# Reading the interface between a minibinder and an Actinomycetes cupin

The target was a cupin from Actinomycetes, possibly one domain of a larger protein: MPSVESALLKALDEARVSAKGRSAAILVHDGPLRQTVIGLRSGQVLAEHNSPPAASLYVLRGRVRVTGQDQSDVSAGEIVALTHVRHGVEALEDSVFLLTTVTSQAGDSHGGGPQERPHE

The starting design was a helical minibinder of 91 residues: MSVAETFAELRRQVDRIIRRNVRLFLAFVAANPGLSNREVYQEMHDAVGVIDREVWALAADTDGDMFTVIYYANRQISKAVQRLSRRFARR

Predicted starting complex, target first:
Amino acid sequence: MPSVESALLKALDEARVSAKGRSAAILVHDGPLRQTVIGLRSGQVLAEHNSPPAASLYVLRGRVRVTGQDQSDVSAGEIVALTHVRHGVEALEDSVFLLTTVTSQAGDSHGGGPQERPHE
Amino acid sequence: MSVAETFAELRRQVDRIIRRNVRLFLAFVAANPGLSNREVYQEMHDAVGVIDREVWALAADTDGDMFTVIYYANRQISKAVQRLSRRFARR
């Protein structure tokens, strides 16, 4: 069984030794539900981009700044929703967070092809 | 050279990882027609695990943006799983 504590410590160690100052490992994947443990060394920045249909960021260690339309600092033990919000993340200290995403909903599989014109 | 070209290359790498592992999964299932639905689902879950391991390694080491790789991959993996699940539904 995966342990959040062991995943936290591994992500932190890997981010600290990485040339890029980053680590990522999936902890849970169950169809559209995915939970990824991400480590960032202090000062690392993940650029702004569109959020998936549903997402949250739960800080396990350290403190991050979630950027975008609004800005908030999220400390260990805190969680923020990222749903429908363009955002980026900056590590204010060596940090590890759990990113939870839901990557599709019933409508998304239908929206893959905007073509509805009759065959001609 | 450009950011758009770097992002396009990252998407191609993710797509390659997914296509290769989906192809391997389909070949395995075709070679084993006696698999139960539960066994096919387990093989599909295991294939996604391999895809995840390869993609997250790419995301951690990329010169580009890690979120870009992660969010793109999550969408593409989810689409692939939905397509495979529909293909193997026995109703």

The site lay across the target's strands and adjoining loops. At its center, the binder's third helix met a largely nonpolar patch including target Leu46, Val89 and Leu99, bordered by His49 and His87. Target Lys20 and Arg22 marked one polar edge, and Arg34, Thr103 and Ser104 another.

All structures were modeled, so every effect on binding is a prediction, not a measurement. Each step altered the working design, meaning the best variant up to that point.

## Around the target's Glu48 and His49

The first step changed binder Tyr71 to Arg. The tyrosine, on the third helix, had rested against target His49, Pro52, His87, Leu99 and Thr101 and hydrogen-bonded to His87. The change was predicted to disfavor complex formation, so Tyr71 stayed. The variant could not be placed reliably, but a flexible, charged side chain probably substituted poorly for the ring.

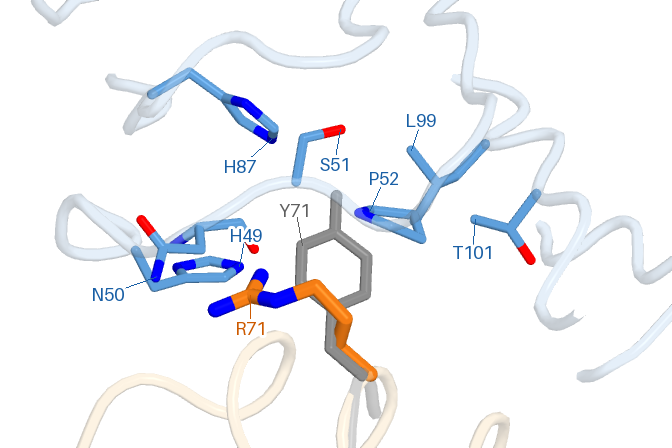
Tyr71 to Arg, laid onto the earlier pose near target His49, Pro52 and His87, with the old side chain gray, the new one orange and target residues blue. These views use one predicted model apiece and draw its polar contacts as dashes; the text goes by what most predictions agree on, which may be fewer bonds.

Next, binder Phe7, on the first helix and without steady target contact, became Arg. In this variant, the predicted bond with the target was far stronger, and it became the working design. Arg7 hydrogen-bonded to the backbone of target Glu48, despite the like charge of target Arg86 nearby. The binder also shifted: its Asp52 left target Arg34 for His29, its His45 and Val48 left His29, and its Trp56 gained a hydrogen bond to target Thr36. Both the new anchor and the shift may have helped.

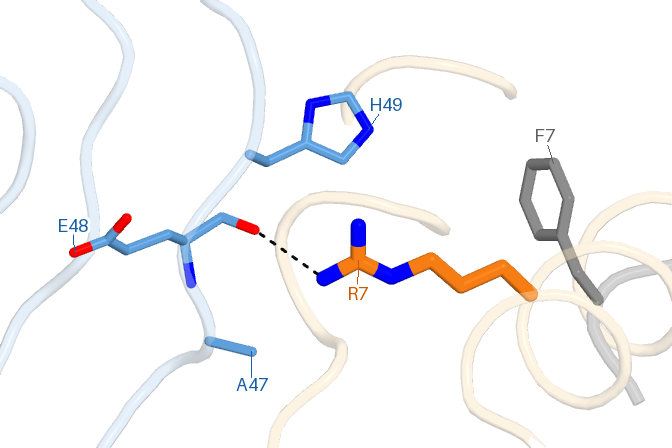
Phe7 to Arg, beside target Ala47, Glu48 and His49.

## The surface around target Ser23 and Leu46

One step combined binder Arg7 to Lys with Ala60 to Arg. Arg7 had held the Glu48 backbone, while Ala60, on the second helix, had touched target Ser23. Carrying both changes, the binder was predicted to interact far more weakly, and neither was kept. No dependable pose emerged. Lysine's shorter reach or crowding at position 60 could have been responsible.

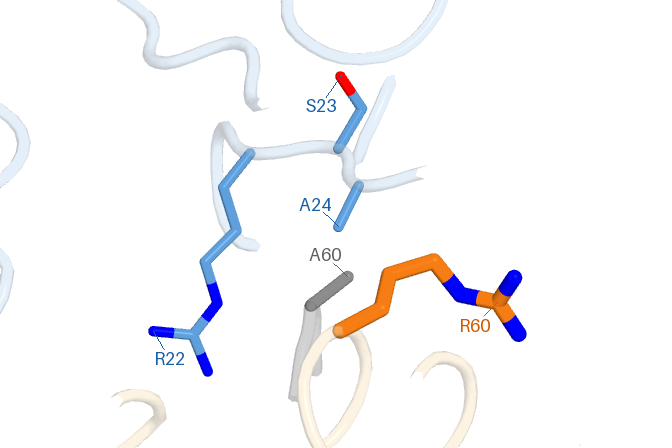
Ala60 to Arg, beside target Arg22, Ser23 and Ala24.

Binder Met66, which lay on the third helix against target Arg22, Ala24, Ile38 and Leu46, was changed to Trp. This was predicted to disfavor complex formation strongly, and Met66 remained. Tryptophan kept those neighbors and added Ser23, but binder His45, Val48 and Asp52 reverted to their starting contacts. The bulky ring may have undone the earlier shift.

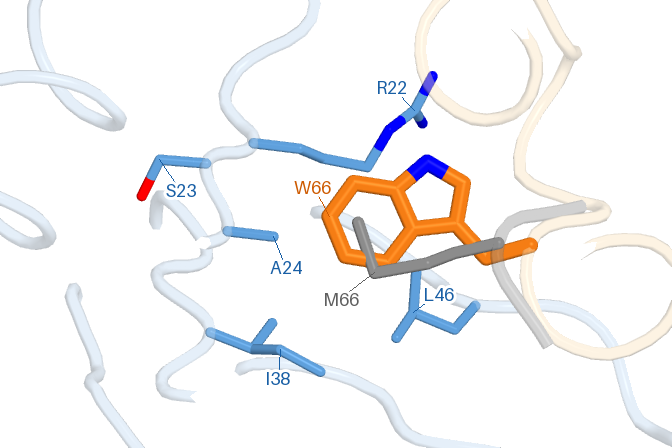
Met66 to Trp, among target Arg22, Ala24, Ile38 and Leu46.

Binder Ala60, still against target Ser23, then became Glu. The variant's computed bond with the target was far weaker than the working design's, and it was dropped. Glutamate touched Ser23 and Ala24 and hydrogen-bonded to the Ala24 backbone, but it approached target Glu14, and binder Trp56 lost its bond to Thr36. Repulsion or added bulk plausibly outweighed the new contacts.

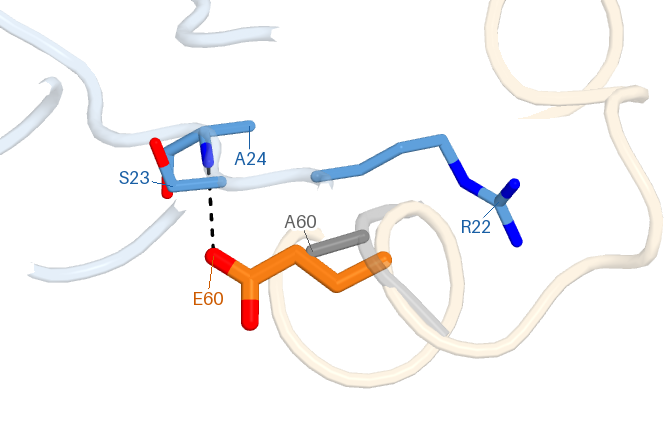
Ala60 to Glu, beside target Arg22, Ser23 and Ala24.

Binder Phe67 to Lys replaced a ring nestled among target Leu46, His49, His87, Val89 and Leu99. With lysine, the modeled interaction was far weaker, so Phe67 stayed. The pose was too uncertain to read, though burying a charge among these residues would probably be costly.

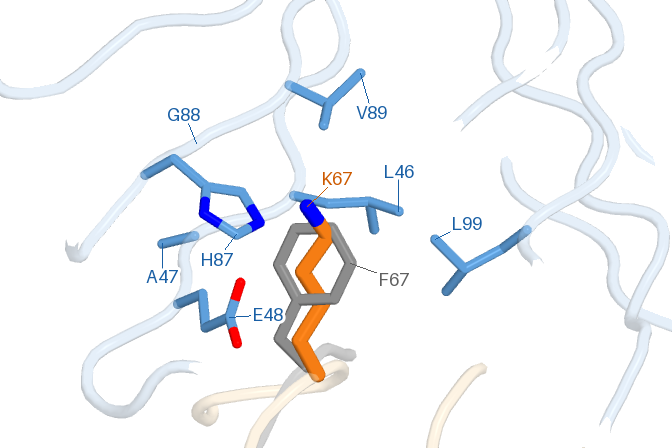
Phe67 to Lys, near target Leu46, His87, Val89 and Leu99.

## The edge at target Arg34, Thr103 and Ser104

Binder Tyr41 to Arg came together with Arg75 to Glu. Tyr41, on the second helix, had no lasting target contact, and Arg75, on the third, only grazed target Thr103. The pair was predicted to favor complex formation, and both were carried forward. Arg41 found no steady partner, whereas Glu75 lay against Thr103 and Ser104 and hydrogen-bonded to the serine's backbone and side chain. This suggested a role for Glu75, although the step could not separate the changes.

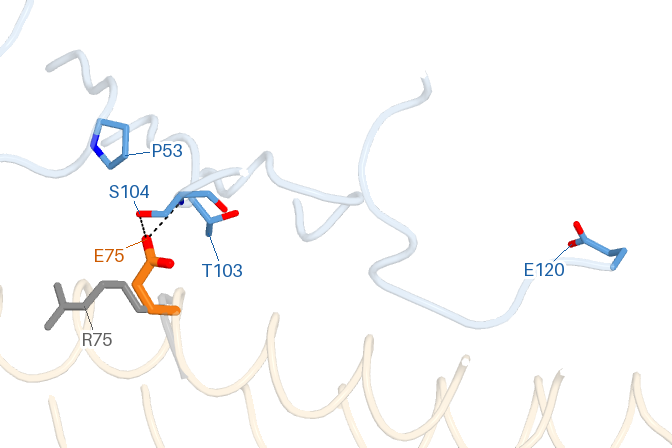
Arg75 to Glu, near target Pro53, Thr103 and Ser104.

A turn further along, binder Ser78, which only brushed target Arg34 and Thr103, became Asp. The predicted bond with the target was stronger, making this the working design. Asp78 formed a salt bridge with Arg34 and settled against Thr103 with a hydrogen bond. The charge pairing probably outweighed the loss of other contacts, with target Gly88 and Thr101.

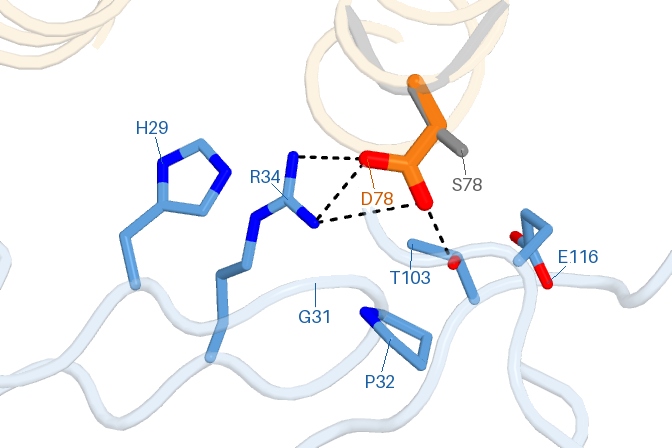
Ser78 to Asp, near target Pro32, Arg34 and Thr103.

## Along the binder's third helix

Binder Phe67 to Lys was tried again in this newer background, where the ring had the same neighbors. Carrying lysine, the binder was expected to interact far more weakly, and the change was discarded. Lys67 touched target Leu46 and His49 and hydrogen-bonded to Ala47 and His87, but no longer reached Val89 or Leu99. Extra polar contacts apparently could not replace nonpolar packing.

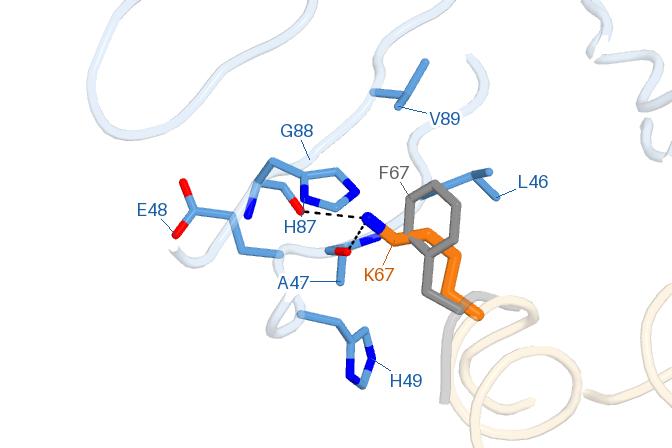
Phe67 to Lys, among target Leu46, Ala47, His49 and His87.

Binder Glu75 to Ala shortened the side chain that met target Thr103 and Ser104. The change was predicted to disfavor complex formation, so Glu75 stayed. Alanine only skimmed Thr103, the Ser104 hydrogen bonds vanished, and binder Asp78 lost its salt bridge to target Arg34. Glutamate may therefore have steadied this whole edge.

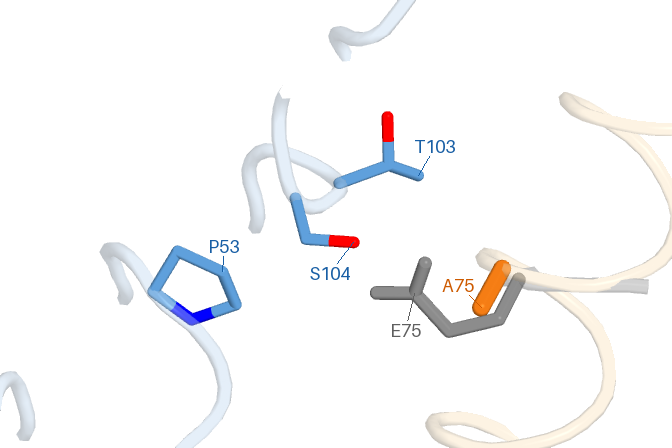
Glu75 to Ala, near target Pro53, Thr103 and Ser104.

Binder Ser85, near the helix's end and lacking a steady target partner, became Ala. The modeled bond was about as strong as in the working design, which kept its serine. Alanine made no steady contact either, consistent with a position outside the interface.

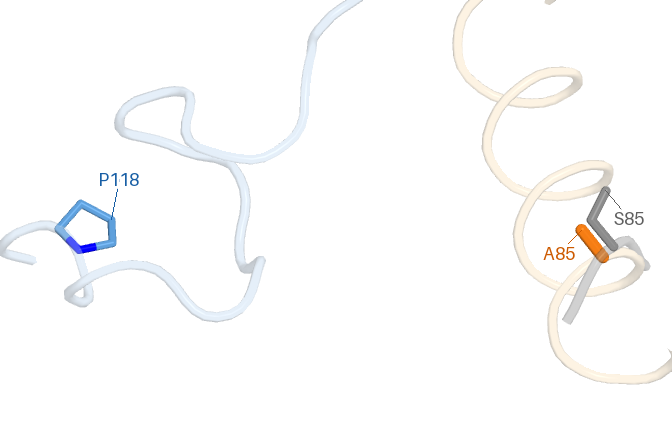
Ser85 to Ala, with target Pro118.

Binder Phe67 to Trp enlarged the ring lying against target Leu46, His49, His87, Val89 and Leu99. With it, the predicted interaction was far weaker, and phenylalanine was retained. Tryptophan kept these neighbors and hydrogen-bonded to the Ala47 backbone, but binder Arg7, Trp56 and Gly64 lost their bonds to target Glu48, Thr36 and Ala47, respectively. Accommodating the larger ring probably displaced the binder.

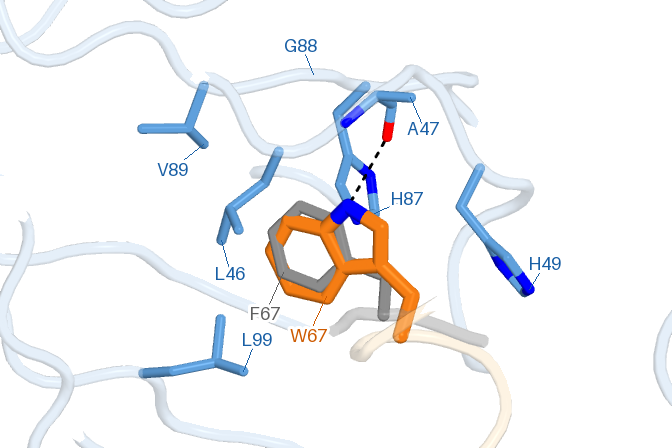
Phe67 to Trp, among target Leu46, Ala47, Val89 and Leu99.

Another step paired binder Phe67 to His with Asn74 to Trp. Phe67 had filled the central patch, while Asn74 had leaned on target Arg34, with a backbone hydrogen bond to it. Together, the changes were predicted to disfavor complex formation strongly, and both were dropped. No trustworthy placement resulted, and either the more polar ring at 67 or the bulk at 74 might have been the cause.

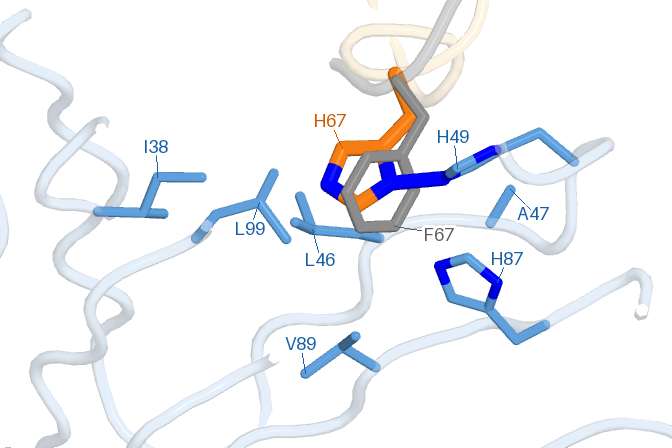
Phe67 to His, near target Leu46, His49, Val89 and Leu99.

Binder Glu75 to Gln neutralized the residue touching target Thr103 and Ser104. In this variant, the computed bond was weaker, so glutamate remained. Glutamine still touched and hydrogen-bonded to Ser104, but lost the backbone bond and the Thr103 contact. A carboxylate seemed the better hydrogen-bond acceptor for this loop.

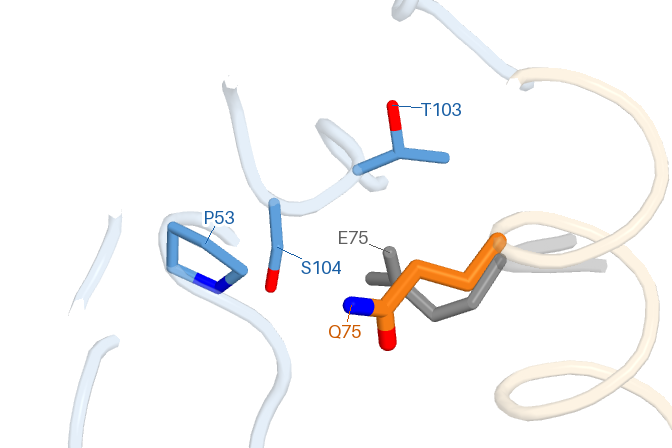
Glu75 to Gln, near target Pro53, Thr103 and Ser104.

## The target strand from Arg22 to Ile26

Binder Met66, in contact with target Arg22, Ala24, Ile38 and Leu46, became Glu. Carrying this change, the binder formed a far weaker predicted interaction, and methionine stayed. Glu66 gained a salt bridge with Arg22 but lost Ala24 and Ile38, while binder Ala60 lost its backbone bond to Arg22. Taken with the tryptophan result, this suggested a need for a flexible, nonpolar side chain of moderate size.

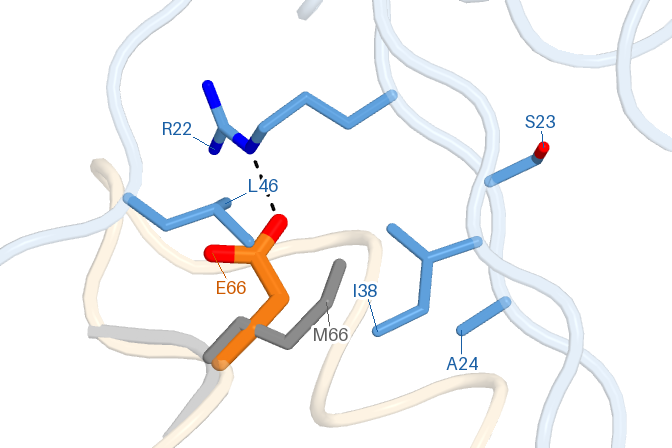
Met66 to Glu, among target Arg22, Ala24, Ile38 and Leu46.

Binder Thr62, a loop residue whose backbone hydrogen-bonded to target Arg22, became Trp. This was predicted to disfavor complex formation strongly and was not kept. The bond survived, and neighboring backbone groups also engaged Arg22, but binder Arg7 and Asp61 lost their bonds to target Glu48 and Lys20. The contact at 62 itself did not explain the drop; the loop may have been repositioned.

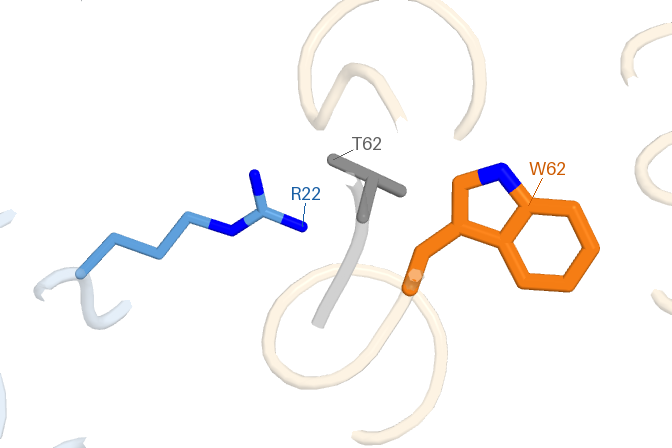
Thr62 to Trp, beside target Arg22.

Binder Trp56 to Ala removed a second-helix ring that covered target Ala24, Ala25, Ile26 and Thr36 and hydrogen-bonded to Thr36. The variant's predicted bond with the target was stronger, and it became the working design. Alanine touched only Ala24, so the contacts did not explain the gain. Perhaps the smaller residue let the helix sit more comfortably.

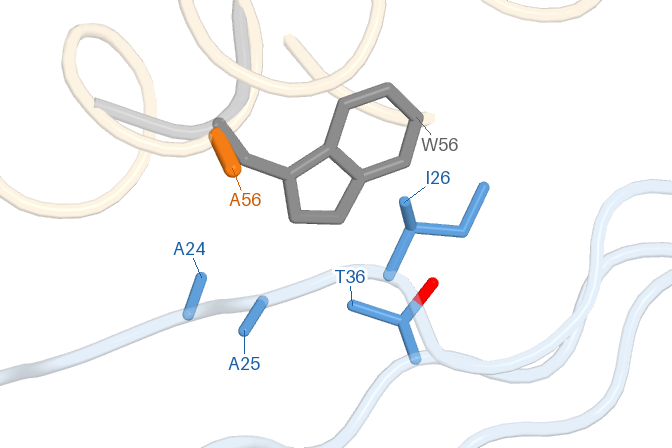
Trp56 to Ala, beside target Ala24, Ala25, Ile26 and Thr36.

## The whole interface

The best design carried Phe7 to Arg, Tyr41 to Arg, Trp56 to Ala, Arg75 to Glu and Ser78 to Asp, and was predicted to bind far more strongly than the start.

Its sequence was: MSVAETRAELRRQVDRIIRRNVRLFLAFVAANPGLSNREVRQEMHDAVGVIDREVAALAADTDGDMFTVIYYANEQIDKAVQRLSRRFARR

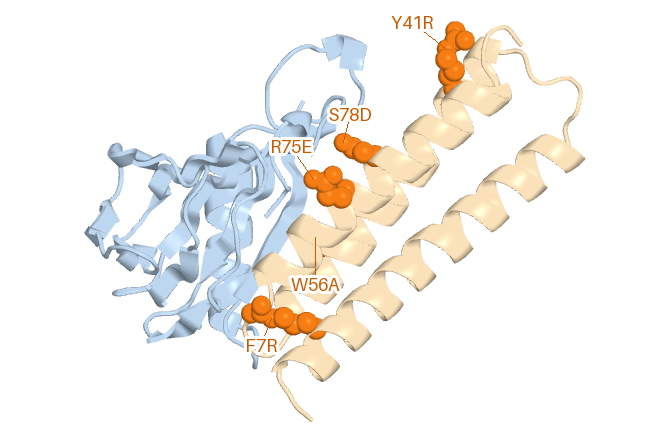
The final complex, with the target pale blue, the binder pale orange and side chains that differ from the start as orange spheres.

Against this target, the predictions favored a binder core of flexible, nonpolar Met66 and aromatic Phe67 and Tyr71, covering the patch around target Leu46, His49 and Leu99. Around it they favored polar anchors: binder Arg7 reaching the target's Glu48 backbone, and acidic Glu75 and Asp78 meeting target Ser104 and Arg34, respectively. Alanine was preferred at binder positions 56 and 60, position 85 seemed indifferent, and Arg41 was never tested alone.

The predictions argued against charge in the core, tryptophan at 62, 66 or 67, glutamate at 60, and removing the carboxylate at 75. They generally favored side chains that fitted without disturbing the binder's other anchors over those that simply added contacts.